User: The target is gamma-glutamylcyclotransferase from an unclassified Erythrobacter.

Target sequence: MRLFLYGVLLGDIAQGAARRLADKIDDGFPAVATGRLYVVEDAEGPFPAFVPDPAAGPVRGMVHEVEPQVMATIDIFERAGEDYDRRSIPLYAPDGTAIPAGAYCWRGPVEGLERIEHGDFARWLDESGRRPYGA

Starting nanobody, numbered sequentially along the chain: QVQLVESGGGLVQPRGSLRLSCAASGFLFSLFNQSWYRQAPGKEREMVSTIRPSDGGTNYSDSVKGRFTISRDNAKNTVYLHMNSLKPEDTAVYYCNAGFPSDLPWGQGTQVTVSS

Here is the predicted structure of the unmutated complex.
Amino acid sequence: MRLFLYGVLLGDIAQGAARRLADKIDDGFPAVATGRLYVVEDAEGPFPAFVPDPAAGPVRGMVHEVEPQVMATIDIFERAGEDYDRRSIPLYAPDGTAIPAGAYCWRGPVEGLERIEHGDFARWLDESGRRPYGA
Amino acid sequence: QVQLVESGGGLVQPRGSLRLSCAASGFLFSLFNQSWYRQAPGKEREMVSTIRPSDGGTNYSDSVKGRFTISRDNAKNTVYLHMNSLKPEDTAVYYCNAGFPSDLPWGQGTQVTVSS
């Protein structure tokens, strides 16, 4: 099953619990989604919230082929059905071709959350000097 | 399908011993806190013991400390509870689950009965 990851499970970002799970995921390939990306503050560190929006700008991430047992583990980590809904959304390759994949779409409120206008969580961590959730 | 299956319960005499097993399937249980809980009739479910994924460190409730030992076999996706010096107060249905914070579905549990 294809899964789009844009946050703390990315191989270049993942630390702690996220690192152990990310090590079970293949290398994947780059893609973008369309929507809004926000920062959620937590005692364990910041993590991103993605809201799909076809009128918004790019959100950068990676697409992975994920085995069912690993997908179920990621759903538990992401609190699917609670904090996020995993939905099939269109992603775009560099040539603009649409590639459908599952993505964790934020269910919570976004009022008062910082928006990552450029849509790149890894870049936001570098700019802010913040360590990601689970570090 | 995500599933946790508890086993190894039974009827045992006071000061006896028993070993419980929890087999997880459909997900990688070892990446989470692996915990044992129990629920006696008319009481709330309470934490008994947990083992951390990061360093394998263990915690025990005061009521079982020194008598119970948690262990795991990550290759089998399984966690164990070895119970020694059992008391009638240990009579309960025992469940495994992930420690806080997790919302995994509960299994049916395994009944432990310590007779007089």

All structures and shifts in binding here come from computation, not measurement.

The first round is L31Q + D103N. In the binder's CDR1, L31 packs against target L21, while D103 in CDR3 forms a salt bridge with target R79 but lies near the like-charged E82. What happens?

Expert: The pair is expected to reduce affinity, so the starting design stays. No reliable pose emerges. Losing a hydrophobic contact or the salt bridge could be responsible, but the two changes can't be separated.

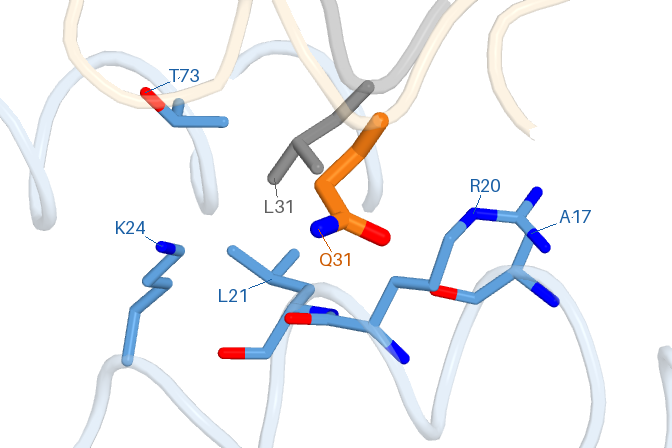
L31Q is overlaid on the earlier pose near target R20, L21 and K24, with the old side chain gray, the new one orange and target residues blue. Throughout, dashed lines are the polar contacts of just the one model drawn; the description keeps to bonds found in a majority of the models.

User: What about D103->S alone, at that same spot by target R79 and E82?

Expert: This is expected to enhance affinity, and it becomes the best design so far. S103 only grazes target D75, I76, R79, A80 and E82. Relief from the repulsion with E82 may be worth more than the salt bridge.

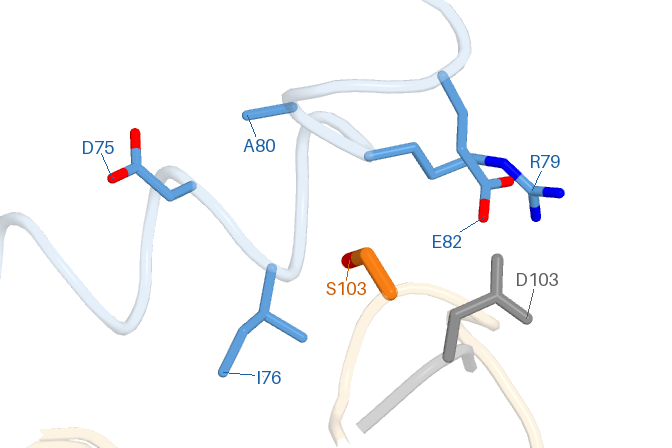
D103S is shown with target D75, R79 and E82.

User: Next is L31->I + S54->E. L31 now rests against target R20, L21 and K24, and S54 in CDR2 just brushes R20.

Expert: Predicted affinity rises, and both changes carry forward. I31 keeps those contacts, reaches target T73 and makes a backbone hydrogen bond to R20, while E54 forms a salt bridge with R20. Closer packing and charge pairing are both plausible contributors.

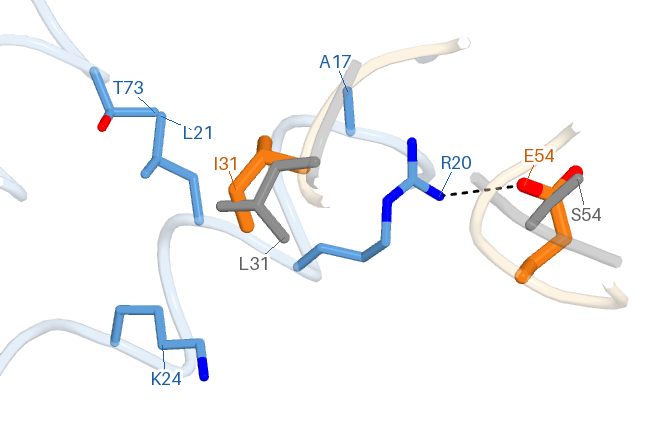
L31I + S54E is shown with target R20, L21, K24 and T73.

User: And F32->Y + P53->G? The binder's F32 lies against target T73, I76 and F77, and its P53 against R20.

Expert: Together they are expected to reduce affinity sharply, and neither is kept. Y32 hydrogen-bonds to the backbone of T73 and F77 but no longer packs against F77. G53 hardly reaches R20, and the E54 salt bridge disappears. The new hydrogen bonds apparently can't repay these losses, and glycine may also loosen CDR2.

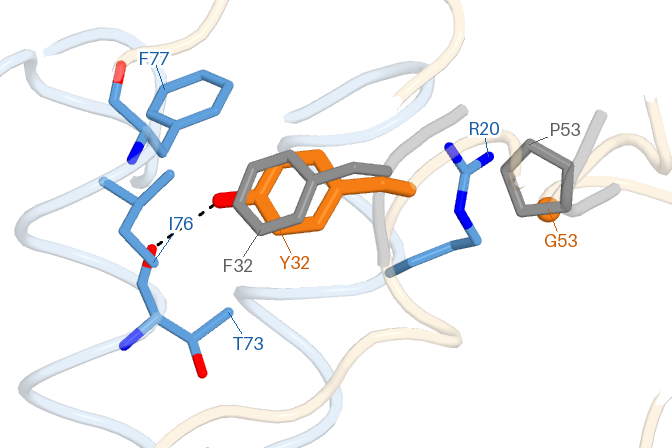
F32Y + P53G is shown with target R20, T73, I76 and F77.

User: What does G57->S do? This CDR2 glycine has no lasting contact with the target.

Expert: Affinity is expected to stay about the same, so the glycine remains. S57 makes no stable contact either, which probably explains the indifference.

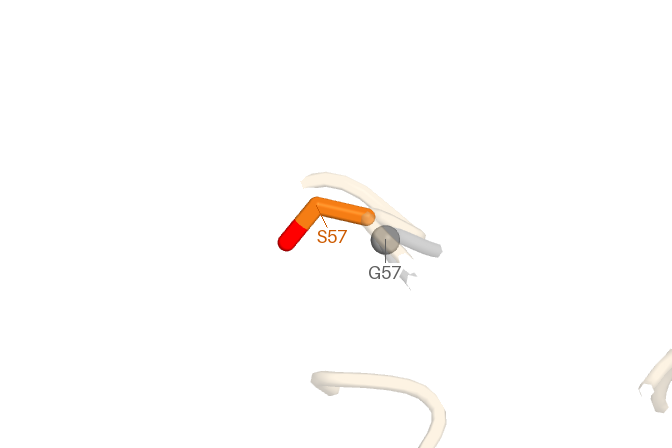
G57S is shown with no target residue close enough to draw.

User: How about F27->H + E54->W? F27 in CDR1 packs against target T73 and I76, with a backbone hydrogen bond to Q69, and E54 pairs with R20.

Expert: A large drop in affinity is predicted, and both are discarded. The complex can't be modelled with confidence. Histidine is more polar than phenylalanine, and tryptophan replaces a matching charge with bulk, so either could be the cause.

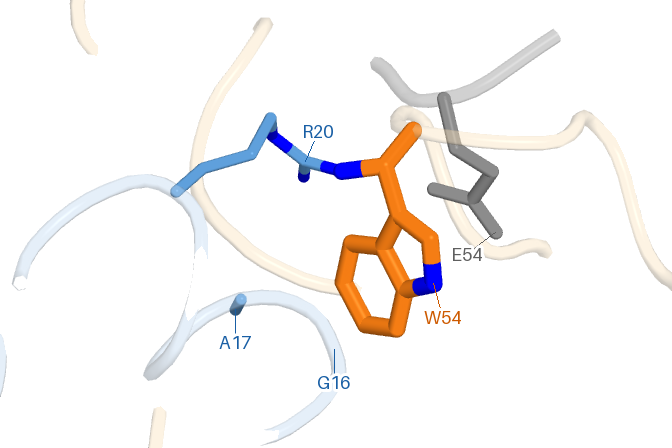
E54W is shown with target G16, A17 and R20.

User: Then comes I31->T. The isoleucine touches target R20, L21, K24 and T73, and its backbone bonds to R20.

Expert: Threonine is expected to reduce affinity, so I31 stays. T31 retains the backbone bond and the contacts with L21 and T73 but stops packing against R20 and K24. It is branched like isoleucine, yet probably too small and polar to cover their hydrocarbon stems.

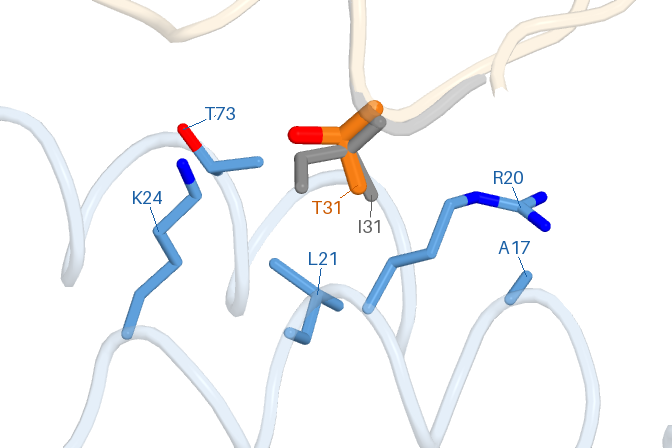
I31T is shown with target R20, L21, K24 and T73.

User: And I31->F, against those same target residues?

Expert: Predicted affinity falls here too, and isoleucine is retained. F31 preserves the backbone bond and packs against R20, L21 and T73, but loses K24. Shape seems to matter as well as hydrophobicity, with a flat ring fitting less well than a branched chain.

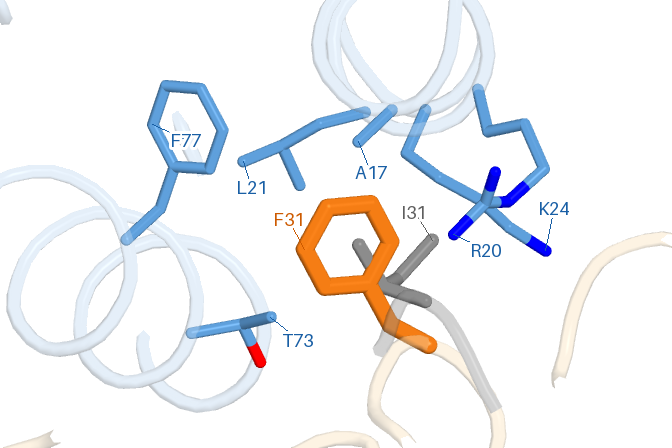
I31F is shown with target R20, L21, K24, T73 and F77.

User: What about L28->N? This CDR1 leucine leans on target K24 and Q69, and its backbone hydrogen-bonds to T73.

Expert: That is expected to reduce affinity greatly, and it is dropped. No dependable pose is found. Asparagine is close to leucine in size, so the loss of nonpolar surface is the likely reason.

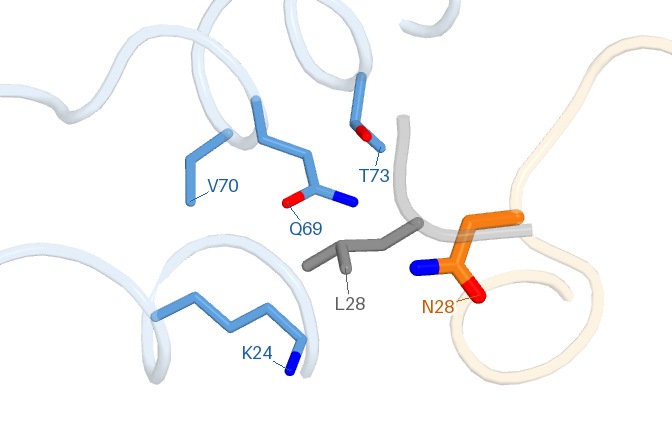
L28N is shown with target K24, Q69, V70 and T73.

User: Next is E54->Y + S103->W. E54 has its salt bridge to target R20, and S103 now sits against R79.

Expert: The prediction is for much weaker binding, so neither carries forward. The binder has no convincing placement. These large rings may crowd the two arginines, and the salt bridge is forfeited, but the blame can't be assigned to either change.

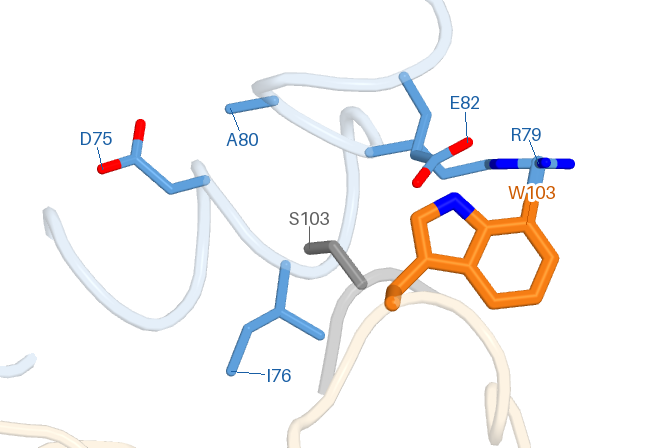
S103W is shown with target I76, R79 and E82.

User: What of F27->L + E54->D? F27 covers target T73 and I76 and bonds to Q69 through its backbone, while E54 pairs with R20.

Expert: Affinity is expected to fall steeply, and the best design so far stands. D54 still bridges to R20. L27 packs against Q69, V70 and T73, giving up I76 and the backbone bond, and the neighboring L28 loses its hold on K24, Q69 and T73. This suggests that CDR1 shifts without the ring, though D54 may contribute.

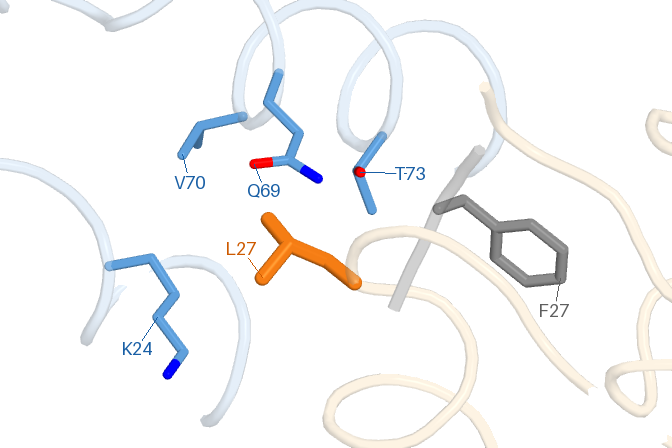
F27L is shown near target K24, Q69, V70 and T73, with the old binder overlaid on the new pose.

User: And F27->S + L28->Q? Between them, the old residues contact target K24, Q69, T73 and I76.

Expert: These are expected to reduce affinity severely and are set aside. No trustworthy pose results. Making both neighbors polar probably strips away much of the hydrophobic surface that seats CDR1 on the target's helices.

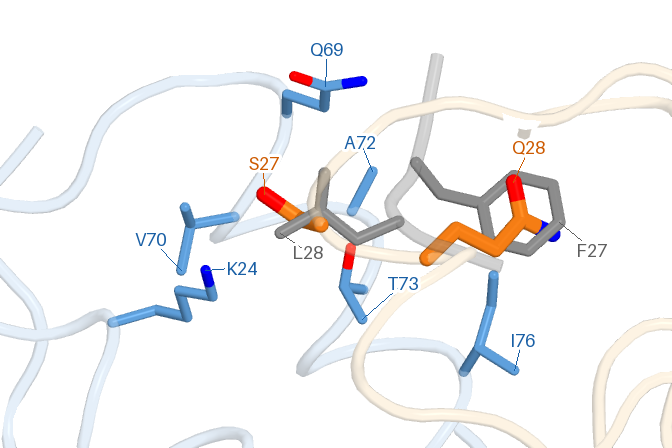
F27S + L28Q is overlaid on the earlier pose near target K24, Q69, T73 and I76.

User: How does P53->G + S102->K fare? P53 rests on target R20, and S102 in CDR3 only skims I76 and R79.

Expert: Lower affinity is predicted, so both are left behind. G53 again makes little contact with R20, while K102 packs against R79. The lost proline contact may hurt, as may bringing two positive charges together.

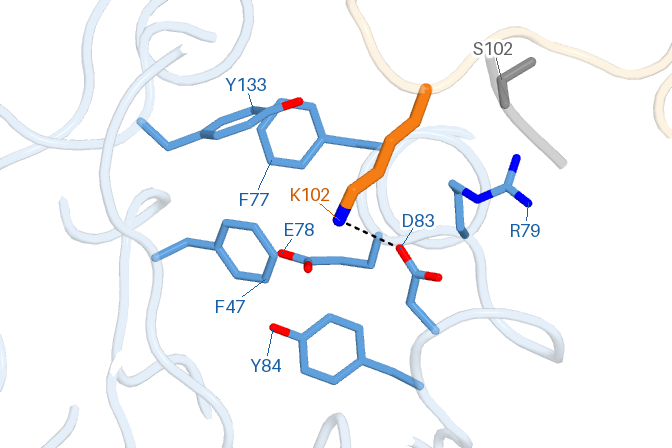
S102K is shown with target E78, R79, D83 and Y133.

User: Then there is L28->F + P53->S. L28 touches target K24 and Q69, with its backbone bonded to T73, and P53 touches R20.

Expert: The pair is expected to enhance affinity, making a new best design so far. F28 keeps leucine's contacts and adds target V70. S53 hydrogen-bonds to R20, although E54 loses its salt bridge. The broader nonpolar surface or the new hydrogen bond, which a glycine side chain can't offer, may outweigh that loss.

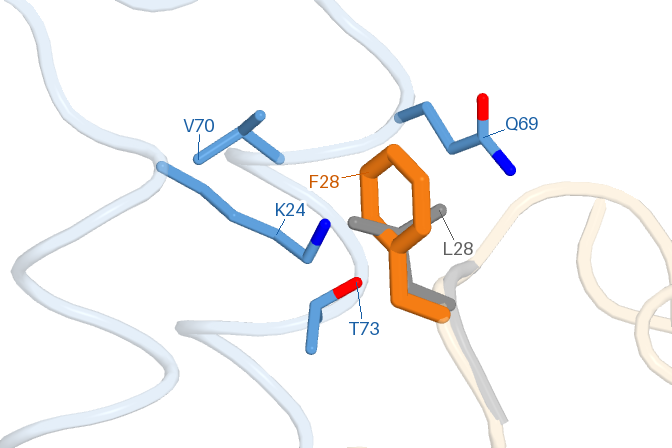
L28F is shown with target K24, Q69, V70 and T73.

User: What about L104->G? This CDR3 leucine packs against target I76.

Expert: Predicted affinity improves, and G104 is adopted. It scarcely touches I76, but other binder residues gain contacts: F28 with target T73, F100 with R79 and S103 with E82. Removing the side chain may let CDR3 settle closer and the rest of the binder adjust.

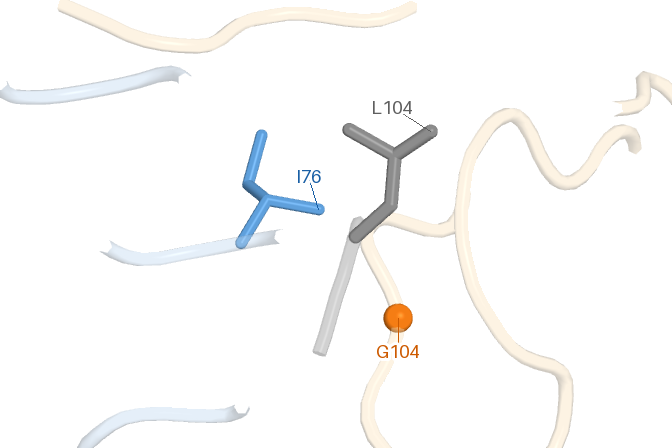
L104G is shown with target I76.

User: And G26->P? This CDR1 glycine lightly touches target Q69 and A72.

Expert: Proline is expected to reduce affinity substantially, so G26 stays. The pose becomes uncertain. Such slight contacts don't explain the result, but proline's rigid backbone may distort the loop that presents F27 and F28.

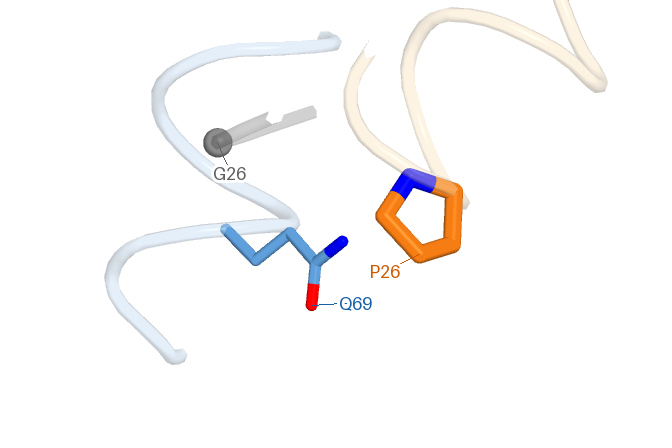
G26P is overlaid on the earlier pose beside target Q69.

User: What happens with S30->E + I31->K? S30 in CDR1 grazes target R20, while I31 bonds to R20 through its backbone and now packs against R20, L21 and T73.

Expert: A major loss of affinity is expected, and neither is kept. No firm pose is obtained. Lysine would put a positive charge beside hydrophobic L21 and the target's R20 and K24, a likely mismatch, though the effect of E30 can't be separated out.

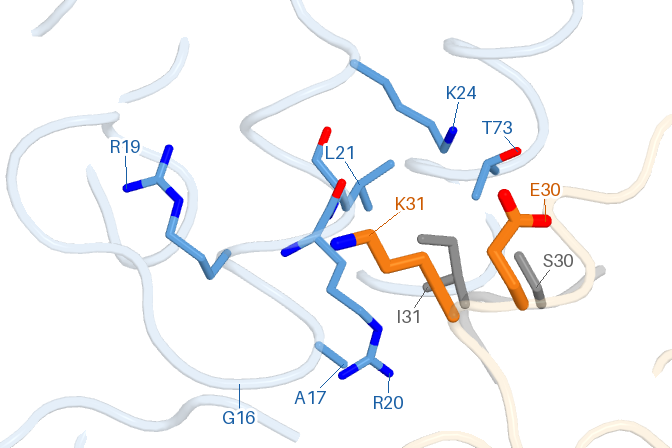
S30E + I31K is overlaid on the earlier pose near target R20, L21 and K24.

User: Which design is best overall, and what does this target want from a binder?

Expert: The best carries L28F + L31I + P53S + S54E + D103S + L104G. It is predicted to bind far more strongly than the starting nanobody, with a confidently modelled interface.

Final sequence: QVQLVESGGGLVQPRGSLRLSCAASGFFFSIFNQSWYRQAPGKEREMVSTIRSEDGGTNYSDSVKGRFTISRDNAKNTVYLHMNSLKPEDTAVYYCNAGFPSSGPWGQGTQVTVSS

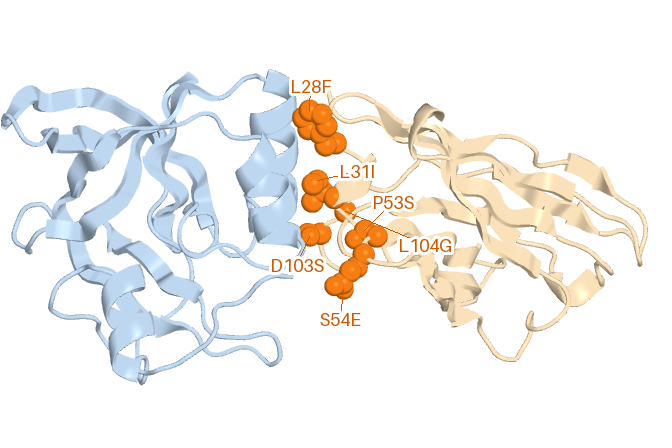
The whole final complex is shown with the target pale blue, the binder pale orange and the side chains that differ from the start as orange spheres.

The predictions favor a hydrophobic CDR1 laid across the target's helices. The binder's F27 and F32 cover target T73 and I76, with F32 also reaching F77, while F28 spans K24, Q69, V70 and T73. At binder position 31, isoleucine suits the surface around R20 and L21 better than threonine or phenylalanine. Backbone hydrogen bonds from binder residues 27, 28 and 31 reach target Q69, T73 and R20, respectively.

Around this core, the predictions favor a polar partner for target R20, finally supplied by S53, although that change is only seen in combination. In CDR3 they favor small, uncharged residues at 103 and 104, with F100 lying against target F77 and R79, and P105 joining framework V2 on I76.

They argue against polar replacements at binder positions 27, 28 and 31, proline at 26 and aspartate at 103 beside target E82. Glycine at 53 and bulky rings at 54 or 103 also look unfavorable, with less certainty because each appears only alongside another change.